A glutamate on a helix of the putative chaperone protein DnaJ from Brachyspira stands out at the site considered here, its carboxylate ringed by hydrogen-bond donors from the starting binder. That binder is an antibody Fv with a heavy chain (HC) and a light chain (LC). All structures and effects on binding described here are computed, not measured.

Target sequence: MDKDYYKILDVNIFASNEKIKKSYRELAMKYHPDRTPGDENAHNMFVDINEAYEILSDKEKRMEYNISYLASNKYVVGGLAIAGLGVGLLLGRRKK

Starting Fv: VH: EVQLQQSGPELVKPGASVKMSCKASGYNVTYDYLHWVKQKPGQGLEWIGYINFNLGSSKYNEKFKGKATLTSDKSSSTAYMELSSLTSEDSAVYYCARDPALAYWGQGTLVTVSA VL: DIVMTQSPATLSVTPGDRVSLSCRASQSIDIDLHWYRQKSHESPRLLIKYASTLESGIPSRFSGSGSGSDFTLSINSVEPEDVGVYYCQNGDFNLITFGSGTKLEIK

Numbering runs sequentially along each chain rather than by an antibody scheme. Binder residues always carry HC or LC, and residues without a prefix belong to the target. Each mutant is made from the best design so far, the template, and compared with it.

The glutamate is Glu54, which at the start accepts hydrogen bonds from HC Tyr33, HC Asn52 and HC Ser57. Its acidic neighbours Glu51 and Asp58 also face CDR-H2. CDR-H1 lies on a largely nonpolar patch formed by Pro33, His43, Phe46 and Val47, while the light chain meets the basic Lys21 and Arg25 and the aromatic Tyr24 and Tyr53.

The first mutant combines HC S58G with LC F93L and ranks worse than the starting design. In the template, HC Ser58 in CDR-H2 only grazes Lys61, and LC Phe93 in CDR-L3 rests against Tyr24 and Tyr53. The mutant cannot be placed reliably on the target, so its contacts are unknown. Glycine may loosen the loop and leucine may fit the tyrosines less well, but the two effects cannot be separated.

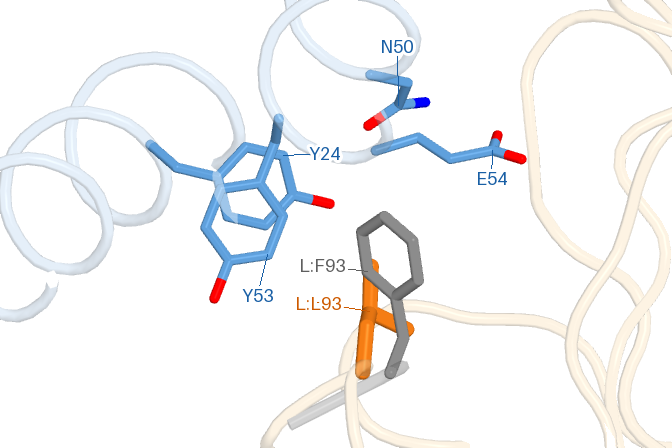
LC F93L is shown with target Tyr24, Asn50, Tyr53 and Glu54, with the old side chain gray, the new one orange and the target residues blue. The close-ups each come from a single predicted structure, whose polar contacts are dashed; the text goes by what most predictions agree on, which may be fewer bonds.

HC S57D together with LC Y50E is predicted to weaken binding greatly. HC Ser57 donates a hydrogen bond to Glu54 in the template, and LC Tyr50 in CDR-L2 lies against Arg25 and Met29. Again no trustworthy model of the complex emerges. An aspartate next to Glu54 would plausibly turn attraction into repulsion, and the light-chain glutamate gives up a broad ring, so either could contribute.

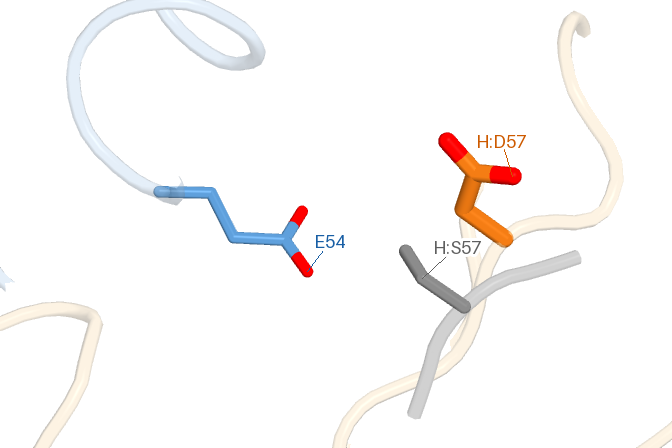
HC S57D is shown beside target Glu54.

With HC D32F, in CDR-H1, the modelled interaction gets much stronger. The aspartate makes only glancing contact with Phe46, whereas the phenylalanine settles against His32, Pro33 and Phe46. A ring probably suits this cluster of cyclic side chains far better than a carboxylate, which is costly to take out of water. Nearby, HC Pro100 gains contact with Phe46 and HC Asn54 a hydrogen bond to Glu51, while HC Tyr31 loses its contact with Phe46 and its hydrogen bond to His43. This mutant becomes the template.

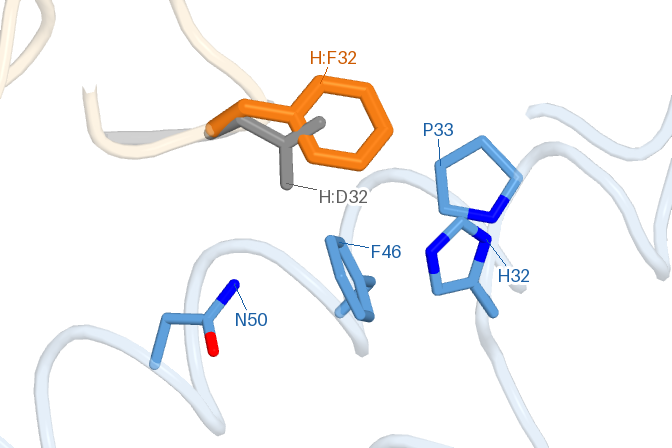
HC D32F is shown with target His32, Pro33, Phe46 and Asn50.

LC F93Y ranks worse. The tyrosine still lies on Tyr24 and Tyr53 but lacks the contact with Glu54 that phenylalanine makes in this template. HC Tyr50 also comes away from Glu54, and HC Asn54 loses its hydrogen bond to Glu51. Since the only addition is a hydroxyl, making room for it may shift the neighbouring heavy-chain contacts.

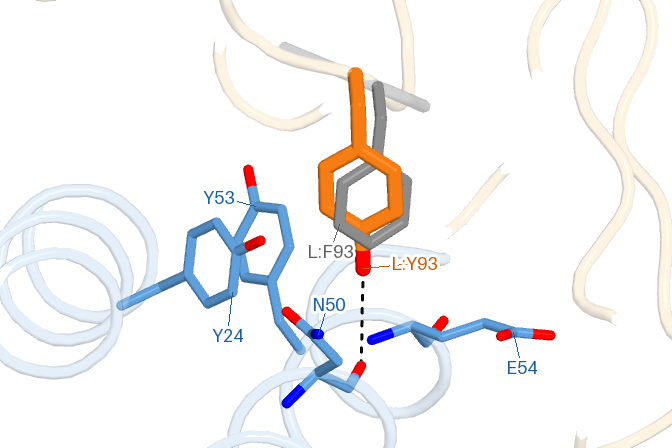
LC F93Y is shown among target Tyr24, Asn50, Tyr53 and Glu54.

The pair HC Y31W and HC L55R is predicted to strengthen binding. Tryptophan covers Pro33, His43 and Val47, just as the tyrosine does. In CDR-H2, arginine keeps the leucine's packing against Glu51 and adds salt bridges to Glu51 and Glu54, although HC Arg98 loses its salt bridge to Asp34. Matching the acidic helix with a positive charge is an appealing explanation, but the larger ring may help too. Both mutations are carried forward.

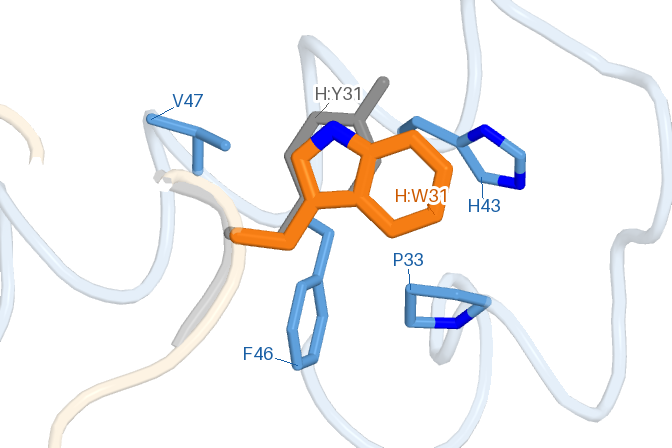
HC Y31W is shown with target Pro33, His43, Phe46 and Val47.

A mutant carrying HC N52L and HC R55Y ranks far worse. HC Asn52 is only lightly in touch with Glu54 in this template, and leucine makes no lasting contact at all. Tyrosine merely brushes Glu51, leaving nothing in place of the arginine's salt bridges. Glu54 also loses its packing with HC Tyr50 and its backbone hydrogen bond with LC Asn94. Together, the mutations seem to strip CDR-H2 of the polar and positive groups that suit the glutamates.

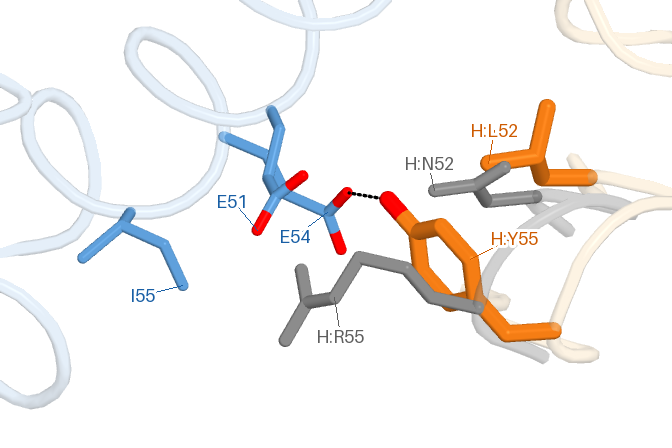
HC R55Y and HC N52L are shown with target Glu51, Glu54 and Ile55.

HC Y33T makes the modelled interaction weaker. The tyrosine reaches from CDR-H1 to lie across Asn50 and Glu54, hydrogen bonding to the backbone of the former and the side chain of the latter. Threonine appears too short to span that gap and holds no contact with the target. The salt bridge from HC Arg98 to Asp34 returns without making up the difference.

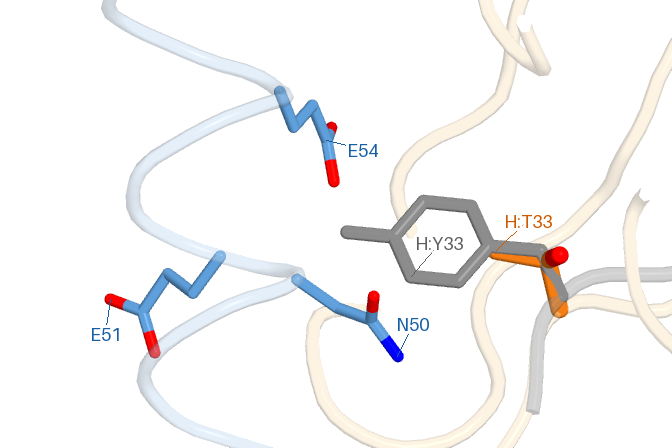
HC Y33T is shown with target Asn50, Glu51 and Glu54.

HC F32G is predicted to weaken binding. Without a side chain, this position no longer touches His32, Pro33 or Phe46, although HC Trp31 picks up contact with Phe46. Glycine and aspartate both fall short of phenylalanine, which suggests that the ring contributes through its own packing, beyond simply replacing a charge.

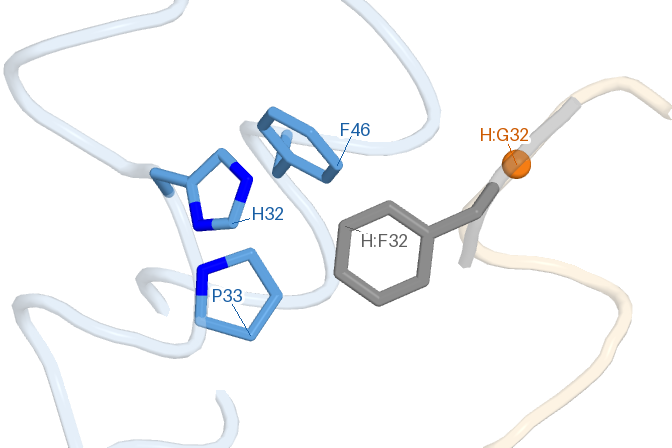
HC F32G is shown with target His32, Pro33 and Phe46.

HC R98H, in CDR-H3, leaves the ranking about the same. The arginine only skims His32 and Asp34 in this template, and histidine has no consistent partner on the target. There seems to be little to lose here, and the template keeps its arginine.

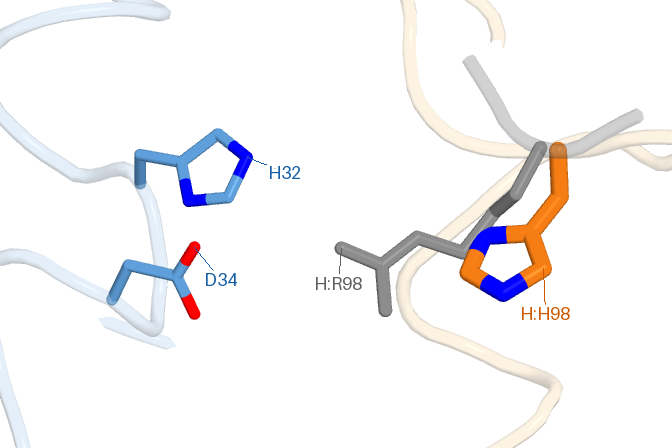
HC R98H is shown near target His32 and Asp34.

When LC Y50L is combined with LC N94K, the modelled interaction gets weaker. Leucine preserves the tyrosine's contact with Arg25. In CDR-L3, the asparagine hydrogen bonds to target Ser57 and the backbone of Glu54, whereas lysine simply leans on Tyr53 and target Ser57. Elsewhere, HC Tyr50 replaces HC Ser57 as a donor to Glu54, HC Arg98 regains Asp34, and HC Arg55 comes close to the like-charged Lys3. The lost hydrogen bonds may matter, but neither mutation is tested alone.

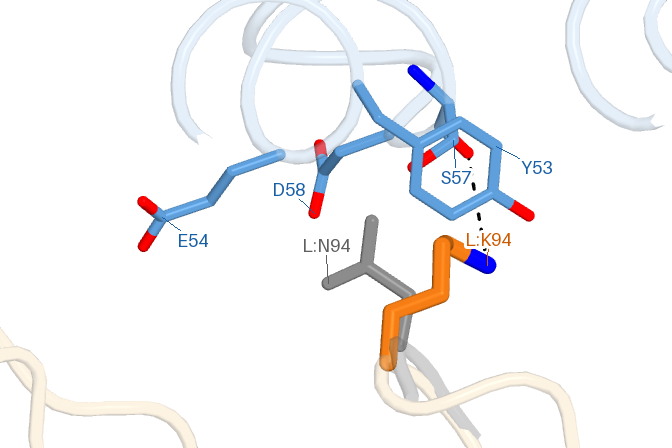
LC N94K is shown with target Tyr53, Glu54, Ser57 and Asp58.

HC W31F with HC Y33W ranks worse. HC Phe31 retains Pro33, His43 and Val47, and adds contact with Phe46 and a backbone hydrogen bond to Asn50. HC Trp33 still covers Asn50 and Glu54, though without the tyrosine's hydrogen bonds. LC Asp92 loses its packing on Lys21, and LC Asn94 its bond to the Glu54 backbone. The bulkier ring at HC 33 may disturb the fit, or the smaller one at HC 31 may bury less surface.

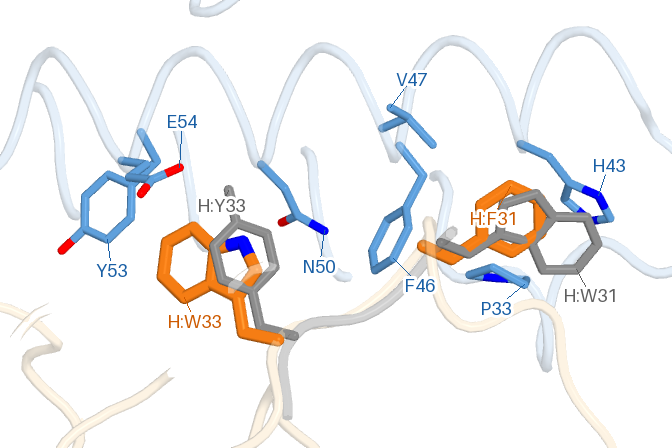
HC W31F and HC Y33W are shown with target Pro33, His43, Phe46, Val47, Asn50 and Glu54.

Combining HC R55A with LC F93L is predicted to weaken binding sharply. Alanine reaches neither Glu51 nor Glu54, so the arginine's salt bridges vanish. Leucine keeps Tyr53 but gives up the phenylalanine's contacts with Tyr24 and Glu54. LC Asn94 shifts from the backbone of Glu54 to that of target Ser57, and LC Asp92 no longer lies against Lys21. Loss of the positive charge is a likely cost, though its share is uncertain.

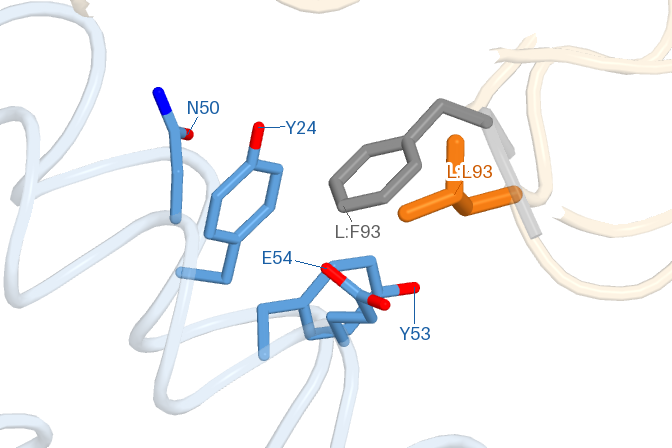
LC F93L is shown beside target Tyr24, Asn50, Tyr53 and Glu54.

The mutant with HC Y33F and HC S58T ranks better. Phenylalanine keeps the packing on Asn50 and Glu54 while dropping the tyrosine's hydrogen bonds. HC Thr58 forms a backbone hydrogen bond to Lys61, which the serine hardly reaches, and LC Asn94 loses its bond to the Glu54 backbone. Set beside the threonine and tryptophan variants at HC 33, this suggests that a ring of the right size matters more there than the hydroxyl. The gain belongs to the pair, and both enter the template.

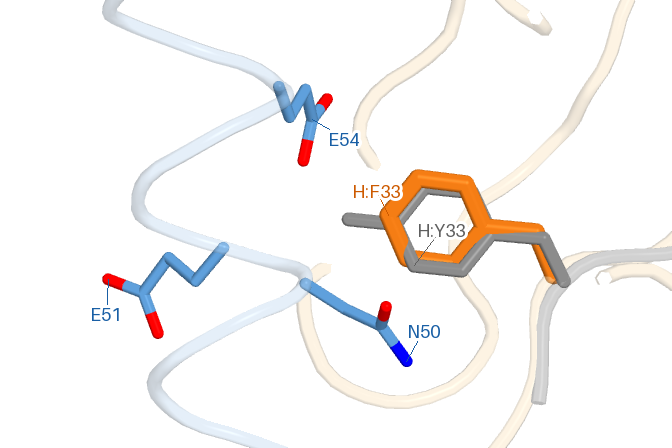
HC Y33F is shown with target Asn50, Glu51 and Glu54.

With HC N52Q and LC I31M, the modelled interaction gets much weaker. HC Asn52 hydrogen bonds to Glu54 in this template, and LC Ile31 in CDR-L1 sits against Arg25, but neither replacement keeps hold of the target. Packing of LC Asp32 on Arg25 and LC Tyr50 on Met29 also disappears. New contacts from HC Trp31 to Phe46, HC Tyr50 to Lys61 and LC Asp92 to Lys21 do not compensate. Both mutations conserve general chemistry, so length and shape probably matter at one or both positions.

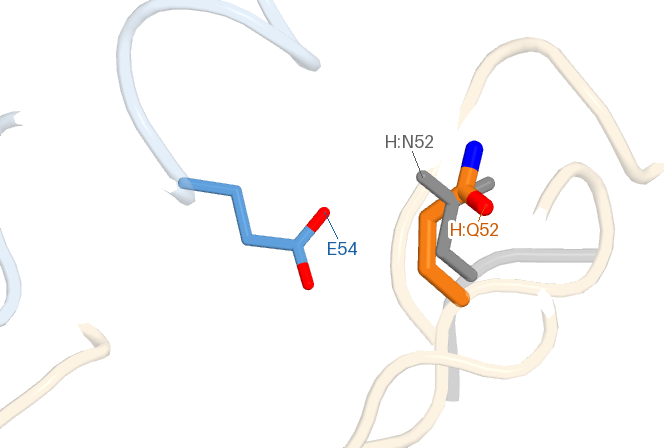
HC N52Q is shown beside target Glu54.

LC F93I plus LC I96P, both in CDR-L3, is predicted to strengthen binding. LC Ile93 touches only Tyr53, giving up Tyr24 and Glu54, and LC 96 has no regular target contact before or after. HC Trp31 gains Phe46, HC Tyr50 hydrogen bonds to Lys61, and LC Asp92 takes over the Lys21 salt bridge as LC Asp32 withdraws from Lys21 and Arg25. The same gains appear in the previous mutant, so the contacts do not readily explain the result. Proline may favorably shape the loop, but its effect is not isolated. Both mutations are kept.

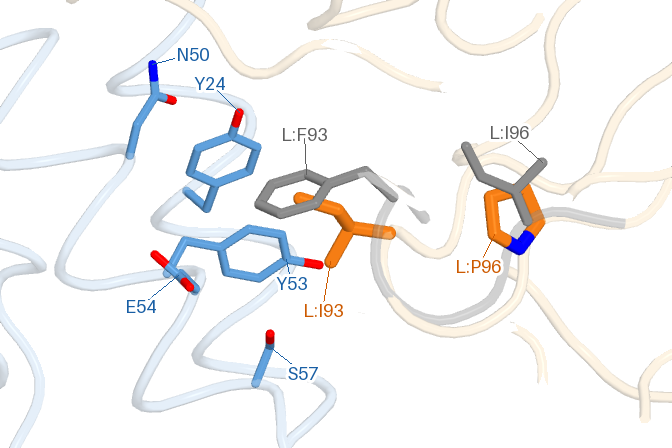
LC F93I and LC I96P are shown with target Tyr24, Asn50, Tyr53, Glu54 and Ser57.

This last mutant is the best design overall. It carries HC Y31W, D32F, Y33F, L55R and S58T, along with LC F93I and I96P. It ranks far better than the start, and its interface is predicted with confidence.

Final Fv: VH: EVQLQQSGPELVKPGASVKMSCKASGYNVTWFFLHWVKQKPGQGLEWIGYINFNRGSTKYNEKFKGKATLTSDKSSSTAYMELSSLTSEDSAVYYCARDPALAYWGQGTLVTVSA VL: DIVMTQSPATLSVTPGDRVSLSCRASQSIDIDLHWYRQKSHESPRLLIKYASTLESGIPSRFSGSGSGSDFTLSINSVEPEDVGVYYCQNGDINLPTFGSGTKLEIK

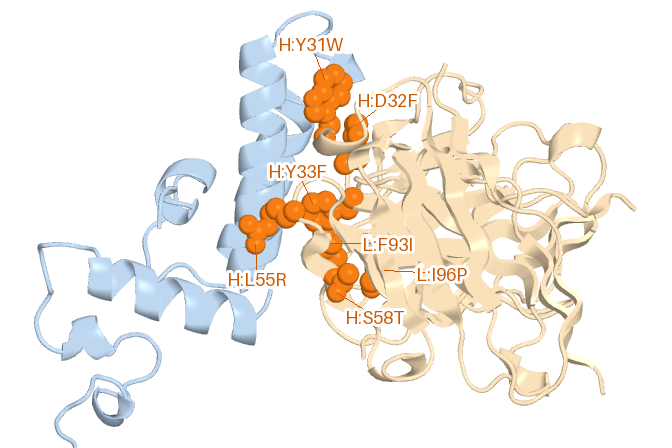
The whole final complex is shown with the target pale blue, the binder pale orange and the side chains that differ from the start as orange spheres.

Against this target, the predictions favor an aromatic CDR-H1. The clearest case is phenylalanine at HC 32, against His32, Pro33 and Phe46. Beside it, the best design has tryptophan at HC 31 over the nonpolar patch and a six-membered ring at HC 33 across Asn50 and Glu54. Facing the acidic residues, the predictions favor a polar, positive CDR-H2: HC Arg55 bridges Glu51 and Glu54, the short HC Asn52 and HC Ser57 donate to Glu54, and HC Lys59, never varied, pairs with Asp58. HC Tyr50 and the backbone of HC Thr58 engage Lys61.

On the light chain, the favored arrangement sets LC Asp30 and LC Asp92 against Arg25 and Lys21, LC Ile31 and LC Tyr50 along Arg25, and LC Asn94 on target Ser57. LC 93 offers a nonpolar side chain to Tyr53, either phenylalanine or, alongside LC Pro96, isoleucine. Single mutations argue against aspartate or glycine at HC 32, threonine at HC 33 and tyrosine at LC 93. Paired mutations argue, less directly, against leucine at LC 93, an acid beside Glu54, a longer or nonpolar residue at HC 52, and giving up the arginine at HC 55.